# A nanobody against a Lachnospiraceae GNAT family acetyltransferase

The binder covers a stretch of β-sheet on a GNAT family acetyltransferase from Lachnospiraceae. Hydrophobic side chains lie on the strands, flanked by a run of glutamates on one side and short helical segments on the other.

Target sequence, possibly one domain of the protein: MITDHNLPLNYIKKENLTGSYQGMRFMFTKEEEGLLVYIWPEPYCFEKTEDAKKTAKLFDFSEEGKLAAIDWMNEQYQARKSEWQSAVDY

Starting nanobody (VHH), 118 residues: QVQLQESGGGLVQAGGSLRLSCAASGTIPNPFYAGWYRQAPGKEREFVATIIVDGSPAYADSVKGRFTISRDNAKNTVYLQMNSLKPEDTAVYYCAVRISPTQPDYYWGQGTQVTVSS

Predicted starting complex, target first:
């Protein structure tokens, strides 16, 4: 499960932060005063992945919003687990 | 081509409410990102609120709890409900859209004046 470890808002304020969890790739971005989070299946980076494969949600740019984003990402992982596992199995 | 037209601006007393609308015309179905920005005379344009395609919003701290952004995809229209207006909310309000997550370019409206008197 995805946790708050190594997801600092001070970093995200300046640069996009990407990562992956068991076939689900993610990117945290600062969009104006919002925390915009994208998820998509492996294997390609954000720029190489079709827009139709990306899911996005916007949160407050705050520690509370980051925790809400992590909760949302974990919910999406469990709800769509076959989608993420198919990407890894290749 | 995309054309954006703001409406709903005007003069209102402090504590009052206004609802801004931004109607998109042309061939843009449901832009990825839609937002409201404002510019007071002699100041830089500043972010107010945004809503992305899934309906999730974000707000500038100065308007949180007072303003609500929403979208009506059937009408290709974005709204800004402004409650508890203050004189410092006085500005020209612009809507802006971005079509896709990988396209950086924004389309801008011409703006609508909001004036809040004390």
């Amino acid at each position: 499960m995805i946790t708050d470890h190594n997801l600092p808002l001070n970093y995200i304020k300046k640069e996009n932060l990407t990562g992956s969890y068991q076939g689900m790739r993610f990117m945290f971005t600062k969009e104006e005063e919002g925390l915009l989070v994208y998820i998509w299946p492996e294997p390609y980076c954000f720029e190489k992945t079709e827009d139709a494969k990306k899911t996005a949600k916007l949160f407050d740019f705050s520690e509370e919003g980051k925790l809400a984003a992590i909760d949302w990402m974990n919910e999406q992982y469990q709800a769509r687990k076959s989608e993420w596992q198919s990407a890894v199995d290749y | 081509q995309v054309q954006l037209q703001e409406s709903g601006g005007g003069l209102v007393q402090a504590g009052g409410s206004l609802r801004l609308s931004c109607a998109a015309s042309g061939t843009i179905p449901n832009p990825f990102y839609a937002g409201w920005y404002r510019q007071a005379p002699g100041k830089e344009r500043e972010f107010v609120a945004t809503i992305i395609v899934d309906g999730s919003p974000a707000y500038a701290d100065s308007v949180k709890g007072r303003f609500t952004i929403s979208r009506d995809n059937a009408k290709n229209t974005v709204y800004l409900q402004m409650n508890s207006l203050k004189p410092e909310d006085t500005a020209v309000y612009y809507c802006a859209v971005r079509i896709s997550p990988t396209q950086p370019d924004y389309y801008w409206g011409q703006g609508t004046q909001v004036t809040v008197s004390s």

All structures and outcomes here come from computation, and none is measured experimentally. Numbering is sequential along each chain and follows no antibody scheme.

In the starting model, the binder's Phe32 (CDR1) and Ile52 (CDR2) share a patch formed by target Leu36, Tyr38, Ala56, Lys57 and Leu58. Framework residues face target Glu32 and Glu33, while CDR3 reaches from target Glu31 to Phe46 and Asp51. Each design is made from, and compared with, the best so far, called the incumbent. Replacements are always in the binder, and target residues are labelled as such.

## 1. Tyr33→Lys, Thr50→Ser

Tyr33→Lys in CDR1 with Thr50→Ser in CDR2 is computed to be strongly unfavorable. Tyr33 rests against target Glu31, and Thr50 grazes target Leu58. Lysine might seem a natural partner for glutamate, but the model cannot place this variant reliably, so no new salt bridge can be claimed. The starting design remains the incumbent.

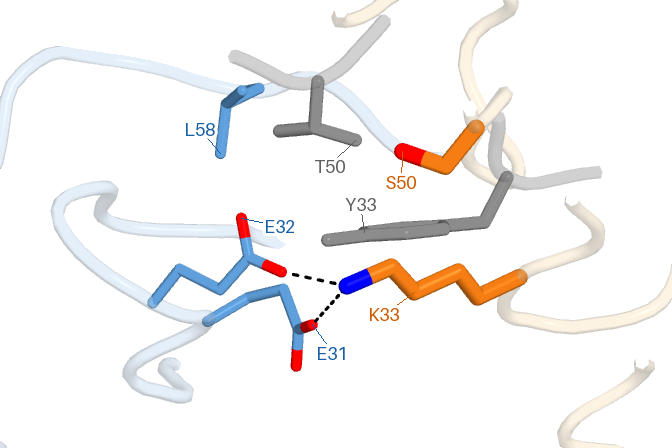
Tyr33→Lys and Thr50→Ser near target Glu31, Glu32 and Leu58, with old side chains gray, new ones orange and target residues blue. Each close-up shows one of several predicted models, with close polar atoms joined by dashes; only those that persist from model to model count as bonds in the text.

## 2. Tyr33→Leu, Arg98→Ile

With Tyr33→Leu and, in CDR3, Arg98→Ile, the modelled interaction gets much weaker. Both original residues meet target Glu31, the arginine through a salt bridge. Two aliphatic side chains offer that carboxylate no polar partner, which may explain why the binder's position becomes uncertain. Neither is kept.

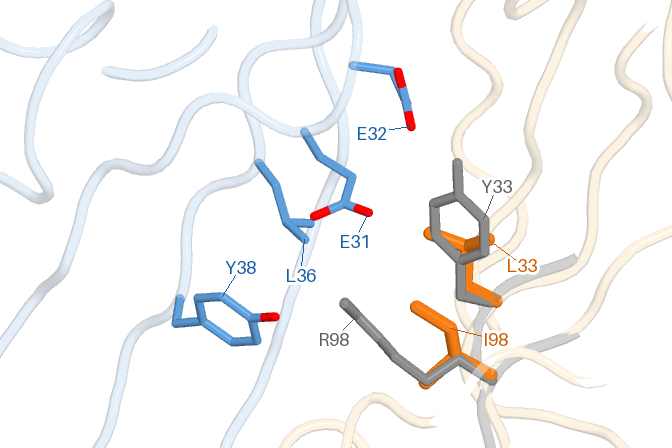
Tyr33→Leu and Arg98→Ile, overlaid on the earlier pose, near target Glu31, Glu32, Leu36 and Tyr38.

## 3. Asp54→Asn, Ala58→Tyr, Thr102→Arg

The design carrying Asp54→Asn, Ala58→Tyr and Thr102→Arg is far less likely to bind, by the model, and is dropped. Asparagine lacks the charge with which Asp54 pairs with target Lys57. Much larger residues also take over from Ala58, against target Leu58, and Thr102, against target Phe46. No dependable pose emerges to distinguish lost charge from crowding.

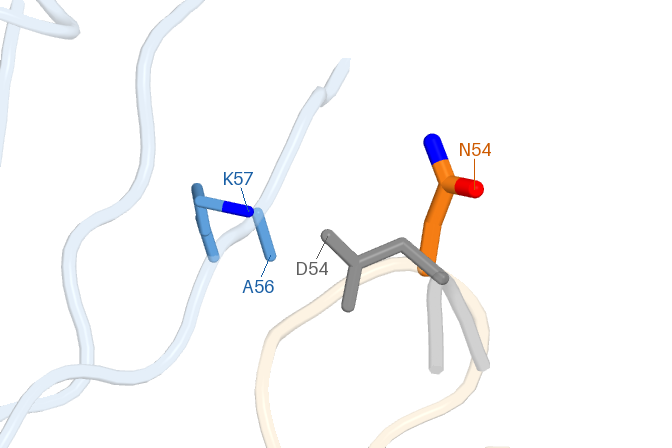
Asp54→Asn, overlaid on the earlier pose, beside target Ala56 and Lys57.

## 4. Ile52→Leu, Pro101→Ile

Combining Ile52→Leu in CDR2 with Pro101→Ile in CDR3 is computed to be unfavorable, so the incumbent stands. Ile52 fits against target Leu36, Ala56, Lys57 and Leu58, and Pro101 against target Tyr38 and Asp51. Both positions stay hydrophobic, yet the docking becomes uncertain. Isoleucine's branching or proline's hold on the loop may matter.

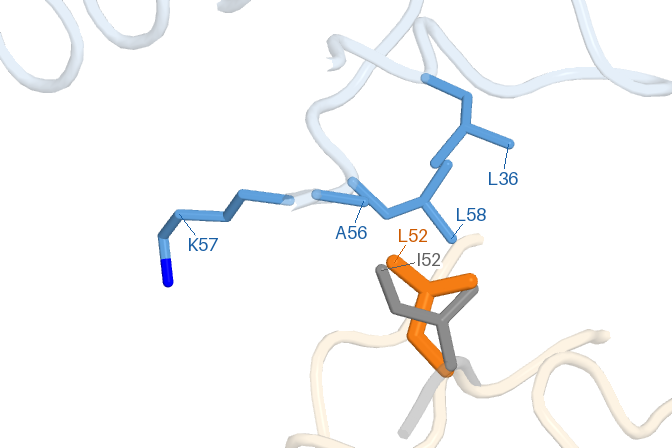
Ile52→Leu among target Leu36, Ala56, Lys57 and Leu58.

## 5. Ala58→Asn, Tyr59→Arg

The modelled interaction gets stronger with Ala58→Asn and Tyr59→Arg, neighbors in CDR2. Asn58 keeps alanine's contact with target Leu58, and Arg59, like the tyrosine, only brushes target Glu33. Added positive charge near an acidic loop could help, but the contacts do not explain the gain. Both replacements enter the new incumbent.

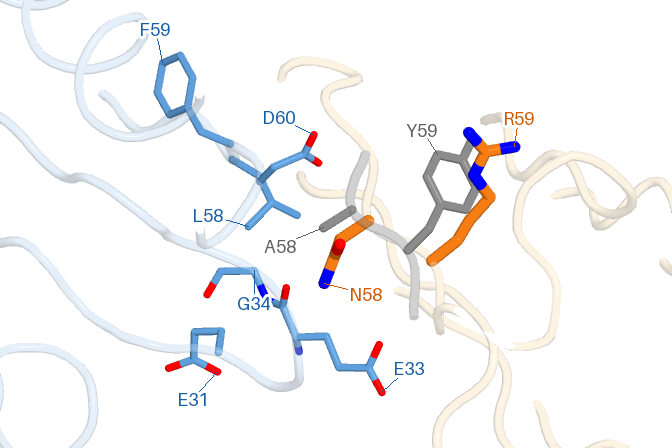
Ala58→Asn and Tyr59→Arg near target Glu33, Gly34, Leu58 and Asp60.

## 6. Asn58→Arg, Gln103→Asn

Asn58→Arg together with Gln103→Asn makes binding much less likely, by the model, and the pair is discarded. Asn58 lies against target Leu58, whereas Gln103 in CDR3 has no persistent partner. Suspicion therefore falls on the long arginine, which may not fit despite the acidic surroundings. The variant's placement is too doubtful to confirm this.

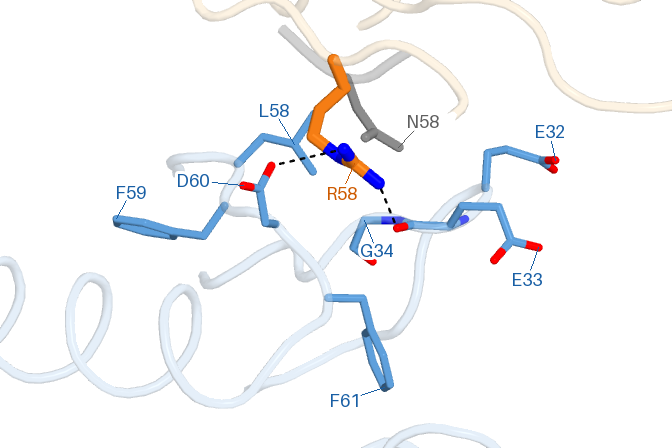
Asn58→Arg near target Glu33, Gly34, Leu58 and Asp60.

## 7. Ser56→Glu, Asn58→Leu

Ser56→Glu plus Asn58→Leu, both in CDR2, is computed to be highly unfavorable. Ser56 sits against target Leu58 and hydrogen bonds to its backbone. Glutamate is longer and has no hydroxyl to donate, while leucine removes the polar amide at binder position 58. The model settles on no clear arrangement, and the incumbent is unchanged.

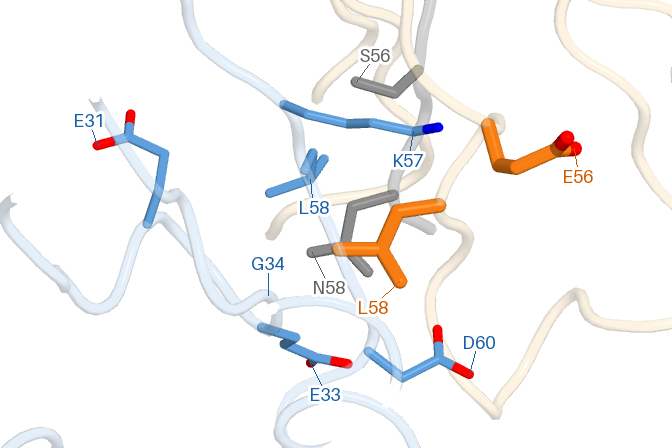
Ser56→Glu and Asn58→Leu near target Glu33, Lys57, Leu58 and Asp60.

## 8. Pro57→Thr

On its own, Pro57→Thr in CDR2 is computed to be favorable and is carried forward. Either residue makes only glancing contact with target Leu58, but binder Asp54 now also nestles against target Lys57, its salt bridge partner. The benefit seems indirect: releasing proline's backbone constraint may let CDR2 settle better along the strand.

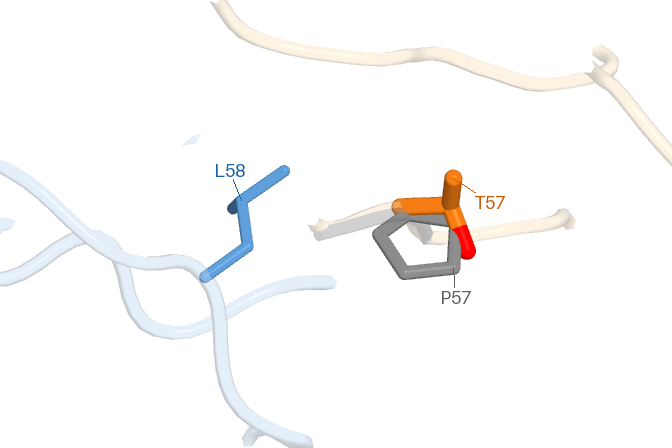
Pro57→Thr beside target Leu58.

## 9. Ser56→Ala, Tyr106→Lys

The modelled interaction weakens sharply with Ser56→Ala and Tyr106→Lys. Two hydrogen-bonding hydroxyls disappear: that of Ser56, at the backbone of target Leu58, and that of Tyr106 in CDR3, at target Glu31. Alanine adds no bulk, so crowding at position 56 is an unlikely cause. With no trustworthy pose, the two effects cannot be separated, and the design is set aside.

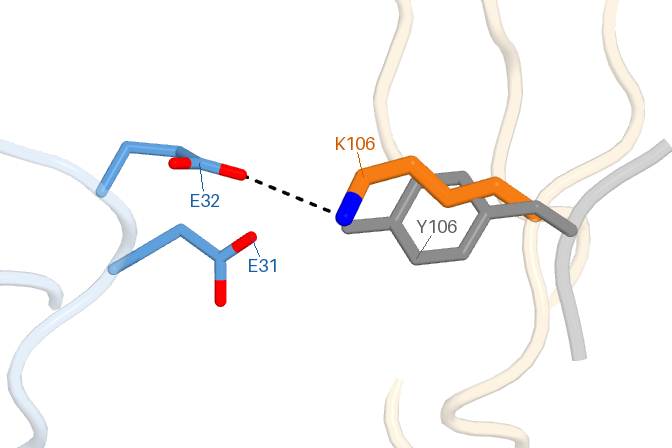
Tyr106→Lys near target Glu31 and Glu32.

## 10. Ser56→Tyr, Asn58→Asp

With Ser56→Tyr and Asn58→Asp, the nanobody is much less likely to bind, by the model. In the incumbent, both residues touch target Leu58, and Asn58 now also hydrogen bonds to the backbone of target Glu33. Aspartate brings negative charge to an acidic region, and tyrosine's hydroxyl probably lies too far out to copy serine's backbone bond. The pose is unresolved and neither replacement stays.

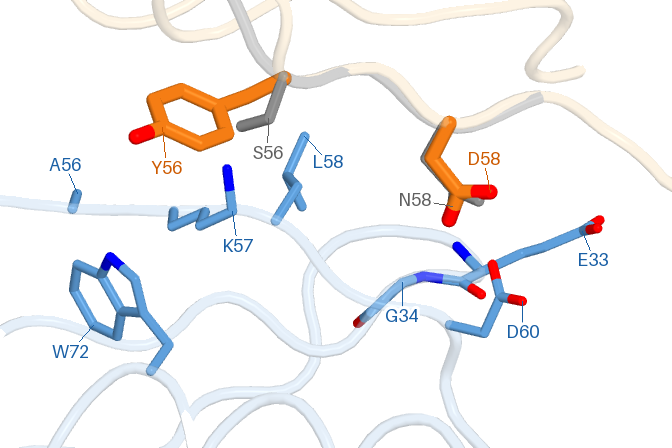
Ser56→Tyr and Asn58→Asp, overlaid on the earlier pose, near target Glu33, Lys57, Leu58 and Asp60.

## 11. Ser56→Trp, Arg98→Lys

Pairing Ser56→Trp with Arg98→Lys is computed to be very unfavorable, and the incumbent holds. Tryptophan puts a large ring where serine closely approaches the backbone of target Leu58. Lysine retains the charge of Arg98 but lacks the forked group that can grip target Glu31. Either could account for the loss of a well-defined complex.

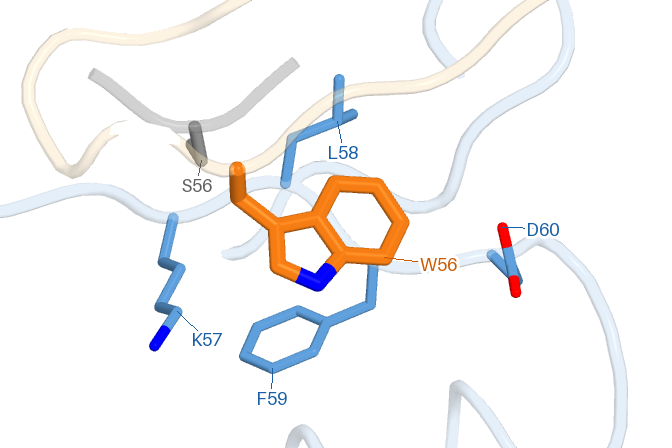
Ser56→Trp near target Lys57, Leu58, Phe59 and Asp60.

## 12. Phe32→Tyr, Tyr33→Arg, Pro101→Val

Phe32→Tyr, Tyr33→Arg and Pro101→Val together leave the modelled interaction far weaker and are not retained. Phe32 lies on target Leu36, Tyr38 and Ala56, where an added hydroxyl may be costly to bury. Valine removes the proline ring beside target Tyr38 and Asp51. Whether Arg33 could engage target Glu31, as the tyrosine does, is unknown because the docking is unreliable.

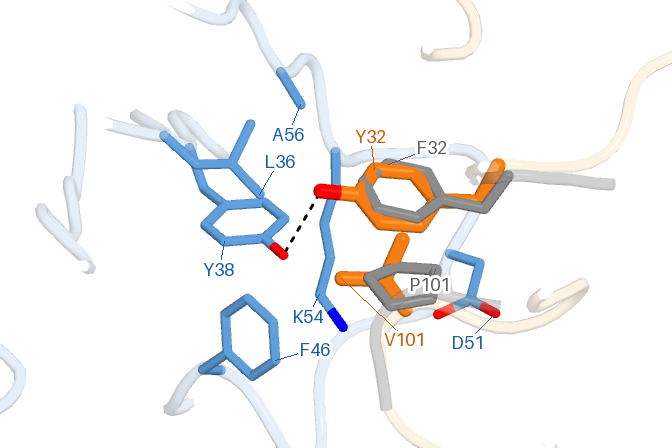
Phe32→Tyr and Pro101→Val near target Leu36, Tyr38, Asp51 and Ala56.

## 13. Arg98→Met, Thr102→Trp

Two CDR3 replacements, Arg98→Met and Thr102→Trp, make binding far less likely, by the model. Methionine cannot maintain the salt bridge to target Glu31. Tryptophan could in principle stack on target Phe46, which Thr102 touches, but no convincing pose supports that. The incumbent keeps its arginine and threonine.

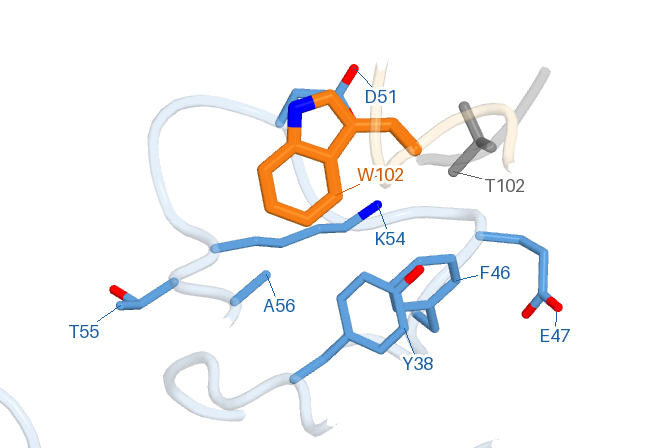
Thr102→Trp near target Tyr38, Phe46, Asp51 and Lys54.

## 14. Ile52→Tyr, Thr57→Gly, Thr102→Phe

The combination of Ile52→Tyr, Thr57→Gly and Thr102→Phe is computed to be strongly unfavorable and goes no further. Ile52 now rests on target Ala56, Lys57 and Leu58, and Thr102 on target Phe46. Aromatic rings may be too large for these sites. Thr57 only skims target Leu58, but glycine could loosen CDR2. The model finds no secure placement.

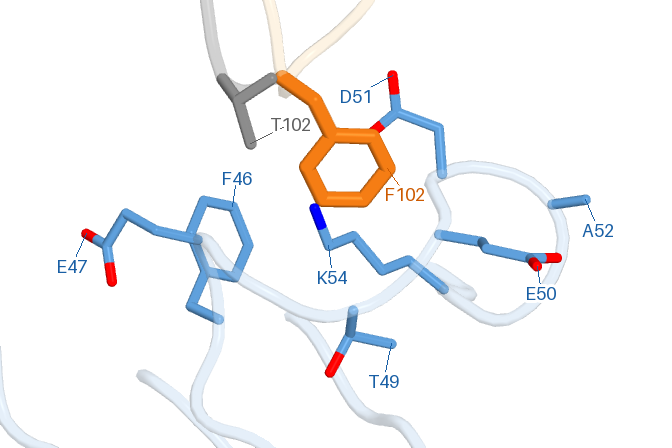
Thr102→Phe, overlaid on the earlier pose, near target Phe46, Glu47, Asp51 and Lys54.

## 15. Ile52→Asp, Ser100→Tyr

The modelled interaction becomes much weaker with Ile52→Asp and Ser100→Tyr. Aspartate puts a charge on the largely nonpolar surface that Ile52 covers, around target Ala56 and Leu58. In CDR3, tyrosine probably overshoots the hydrogen bond that Ser100 makes to target Asp51. The binding geometry is left in doubt, and the incumbent remains.

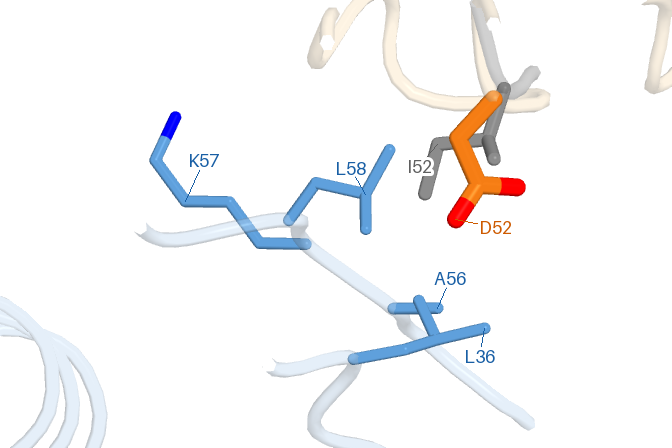
Ile52→Asp, overlaid on the earlier pose, among target Leu36, Ala56, Lys57 and Leu58.

## 16. Tyr33→Met, Pro104→Arg

With Tyr33→Met and Pro104→Arg, the nanobody is more likely to bind, by the model, and becomes the incumbent. Met33 preserves the contact with target Glu31, so an aromatic ring is not required there. Neither proline nor arginine at 104 touches the target consistently, but binder Pro101 gains contact with target Lys54. CDR3 may have shifted, though neither replacement can be credited alone.

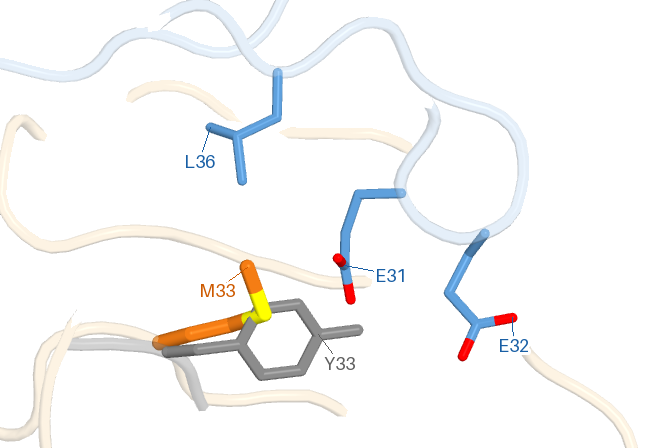
Tyr33→Met near target Glu31, Glu32 and Leu36.

## 17. Val53→Asp, Ser100→Thr, Tyr106→Lys

Val53→Asp, Ser100→Thr and Tyr106→Lys are jointly computed to be favorable, and all are carried forward. Lys106 trades tyrosine's hydrogen bond to target Glu31 for a salt bridge with target Glu32. Thr100 keeps the bond to target Asp51, position 53 still has no regular partner, and binder Asn58 gains a hydrogen bond to target Asp60.

Lys106 also appears in design 9. Its acceptance here points to Ser56→Ala as the likelier problem there, although the surrounding sequences differ.

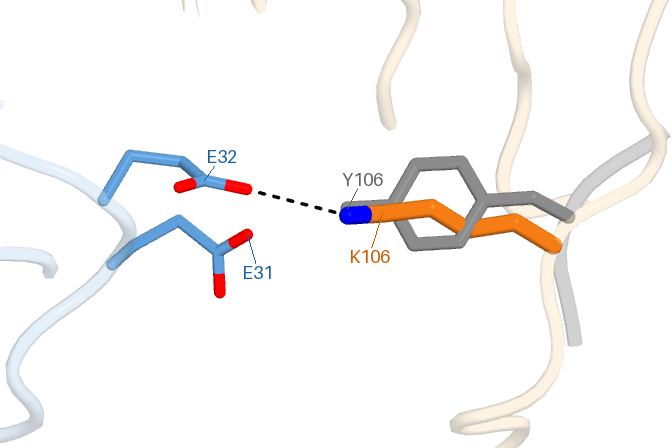
Tyr106→Lys beside target Glu31 and Glu32.

## 18. Ile52→Arg, Arg98→His

Ile52→Arg with Arg98→His weakens the modelled interaction greatly, and both are rejected. Arginine brings positive charge to the site of Ile52, against target Ala56, Lys57 and Leu58. Histidine is shorter than Arg98 and mostly neutral, so it is unlikely to sustain the salt bridge with target Glu31. No reliable pose is found.

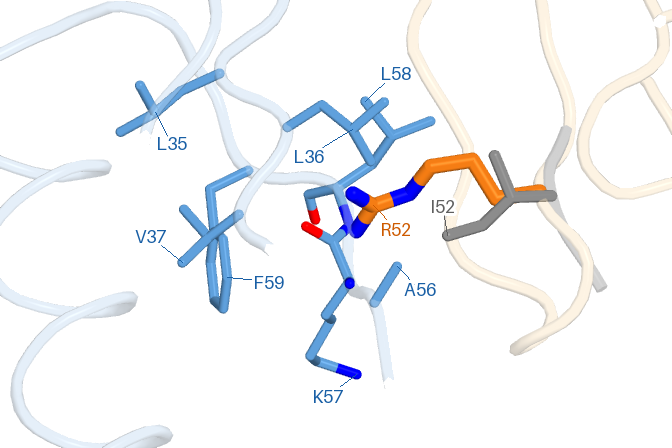
Ile52→Arg, overlaid on the earlier pose, near target Leu36, Ala56, Lys57 and Leu58.

## The resulting nanobody

Design 17 is the best overall. Its interface is modelled with confidence, and it is predicted to be far more likely to bind than the start. It carries Tyr33→Met, Val53→Asp, Pro57→Thr, Ala58→Asn, Tyr59→Arg, Ser100→Thr, Pro104→Arg and Tyr106→Lys.

Final sequence: QVQLQESGGGLVQAGGSLRLSCAASGTIPNPFMAGWYRQAPGKEREFVATIIDDGSTNRADSVKGRFTISRDNAKNTVYLQMNSLKPEDTAVYYCAVRITPTQRDKYWGQGTQVTVSS

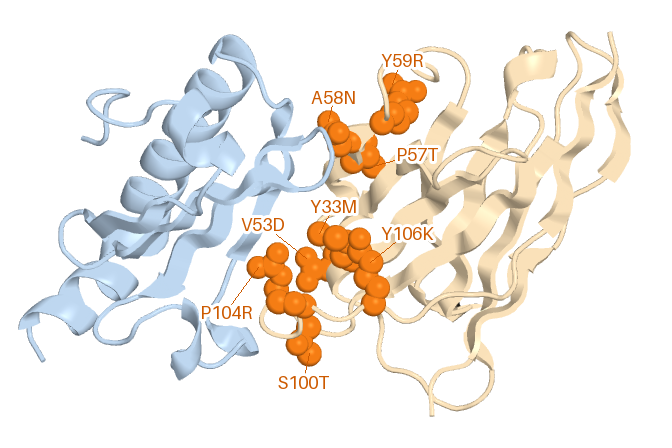
The final complex, with the target pale blue, the binder pale orange and side chains that differ from the start as orange spheres.

## What the predictions favor

Only Pro57→Thr is tested alone, so most of these preferences are inferred from combinations and from the final model.

On the sheet, the predictions favor closely fitting hydrophobic side chains: binder Phe32 on target Leu36, Tyr38 and Ala56, and binder Ile52 on target Ala56, Lys57 and Leu58. Binder Pro101 adds cover over target Tyr38.

Along CDR2 they favor small polar residues. Asp54 pairs with target Lys57, and Ser56 bonds to the backbone of target Leu58. Asn58 ends up linking the backbone of target Gly34 with target Asp60. Threonine is preferred to proline at binder position 57.

At the glutamates, the favored partners are binder Arg98 for target Glu31 and binder Lys106 for target Glu32. Met33 lies against the first glutamate, and framework Tyr37 and Phe47 against the second. On the helical side, small hydroxyl residues suit: Thr100 bonds to target Asp51, and Thr102 to target Asp51 and Lys54.

The predictions argue against replacing binder Ile52, Ser56, Arg98 or Pro101, since every design that does so fares worse, even with similar side chains. They also discourage large residues at binder positions 58, 100 and 102, and acidic or aliphatic substitutes for Asn58. Positive charge appears useful only where it fits, as designs with lysine or arginine at binder position 33, or arginine at 58, fare poorly despite the target's nearby glutamates.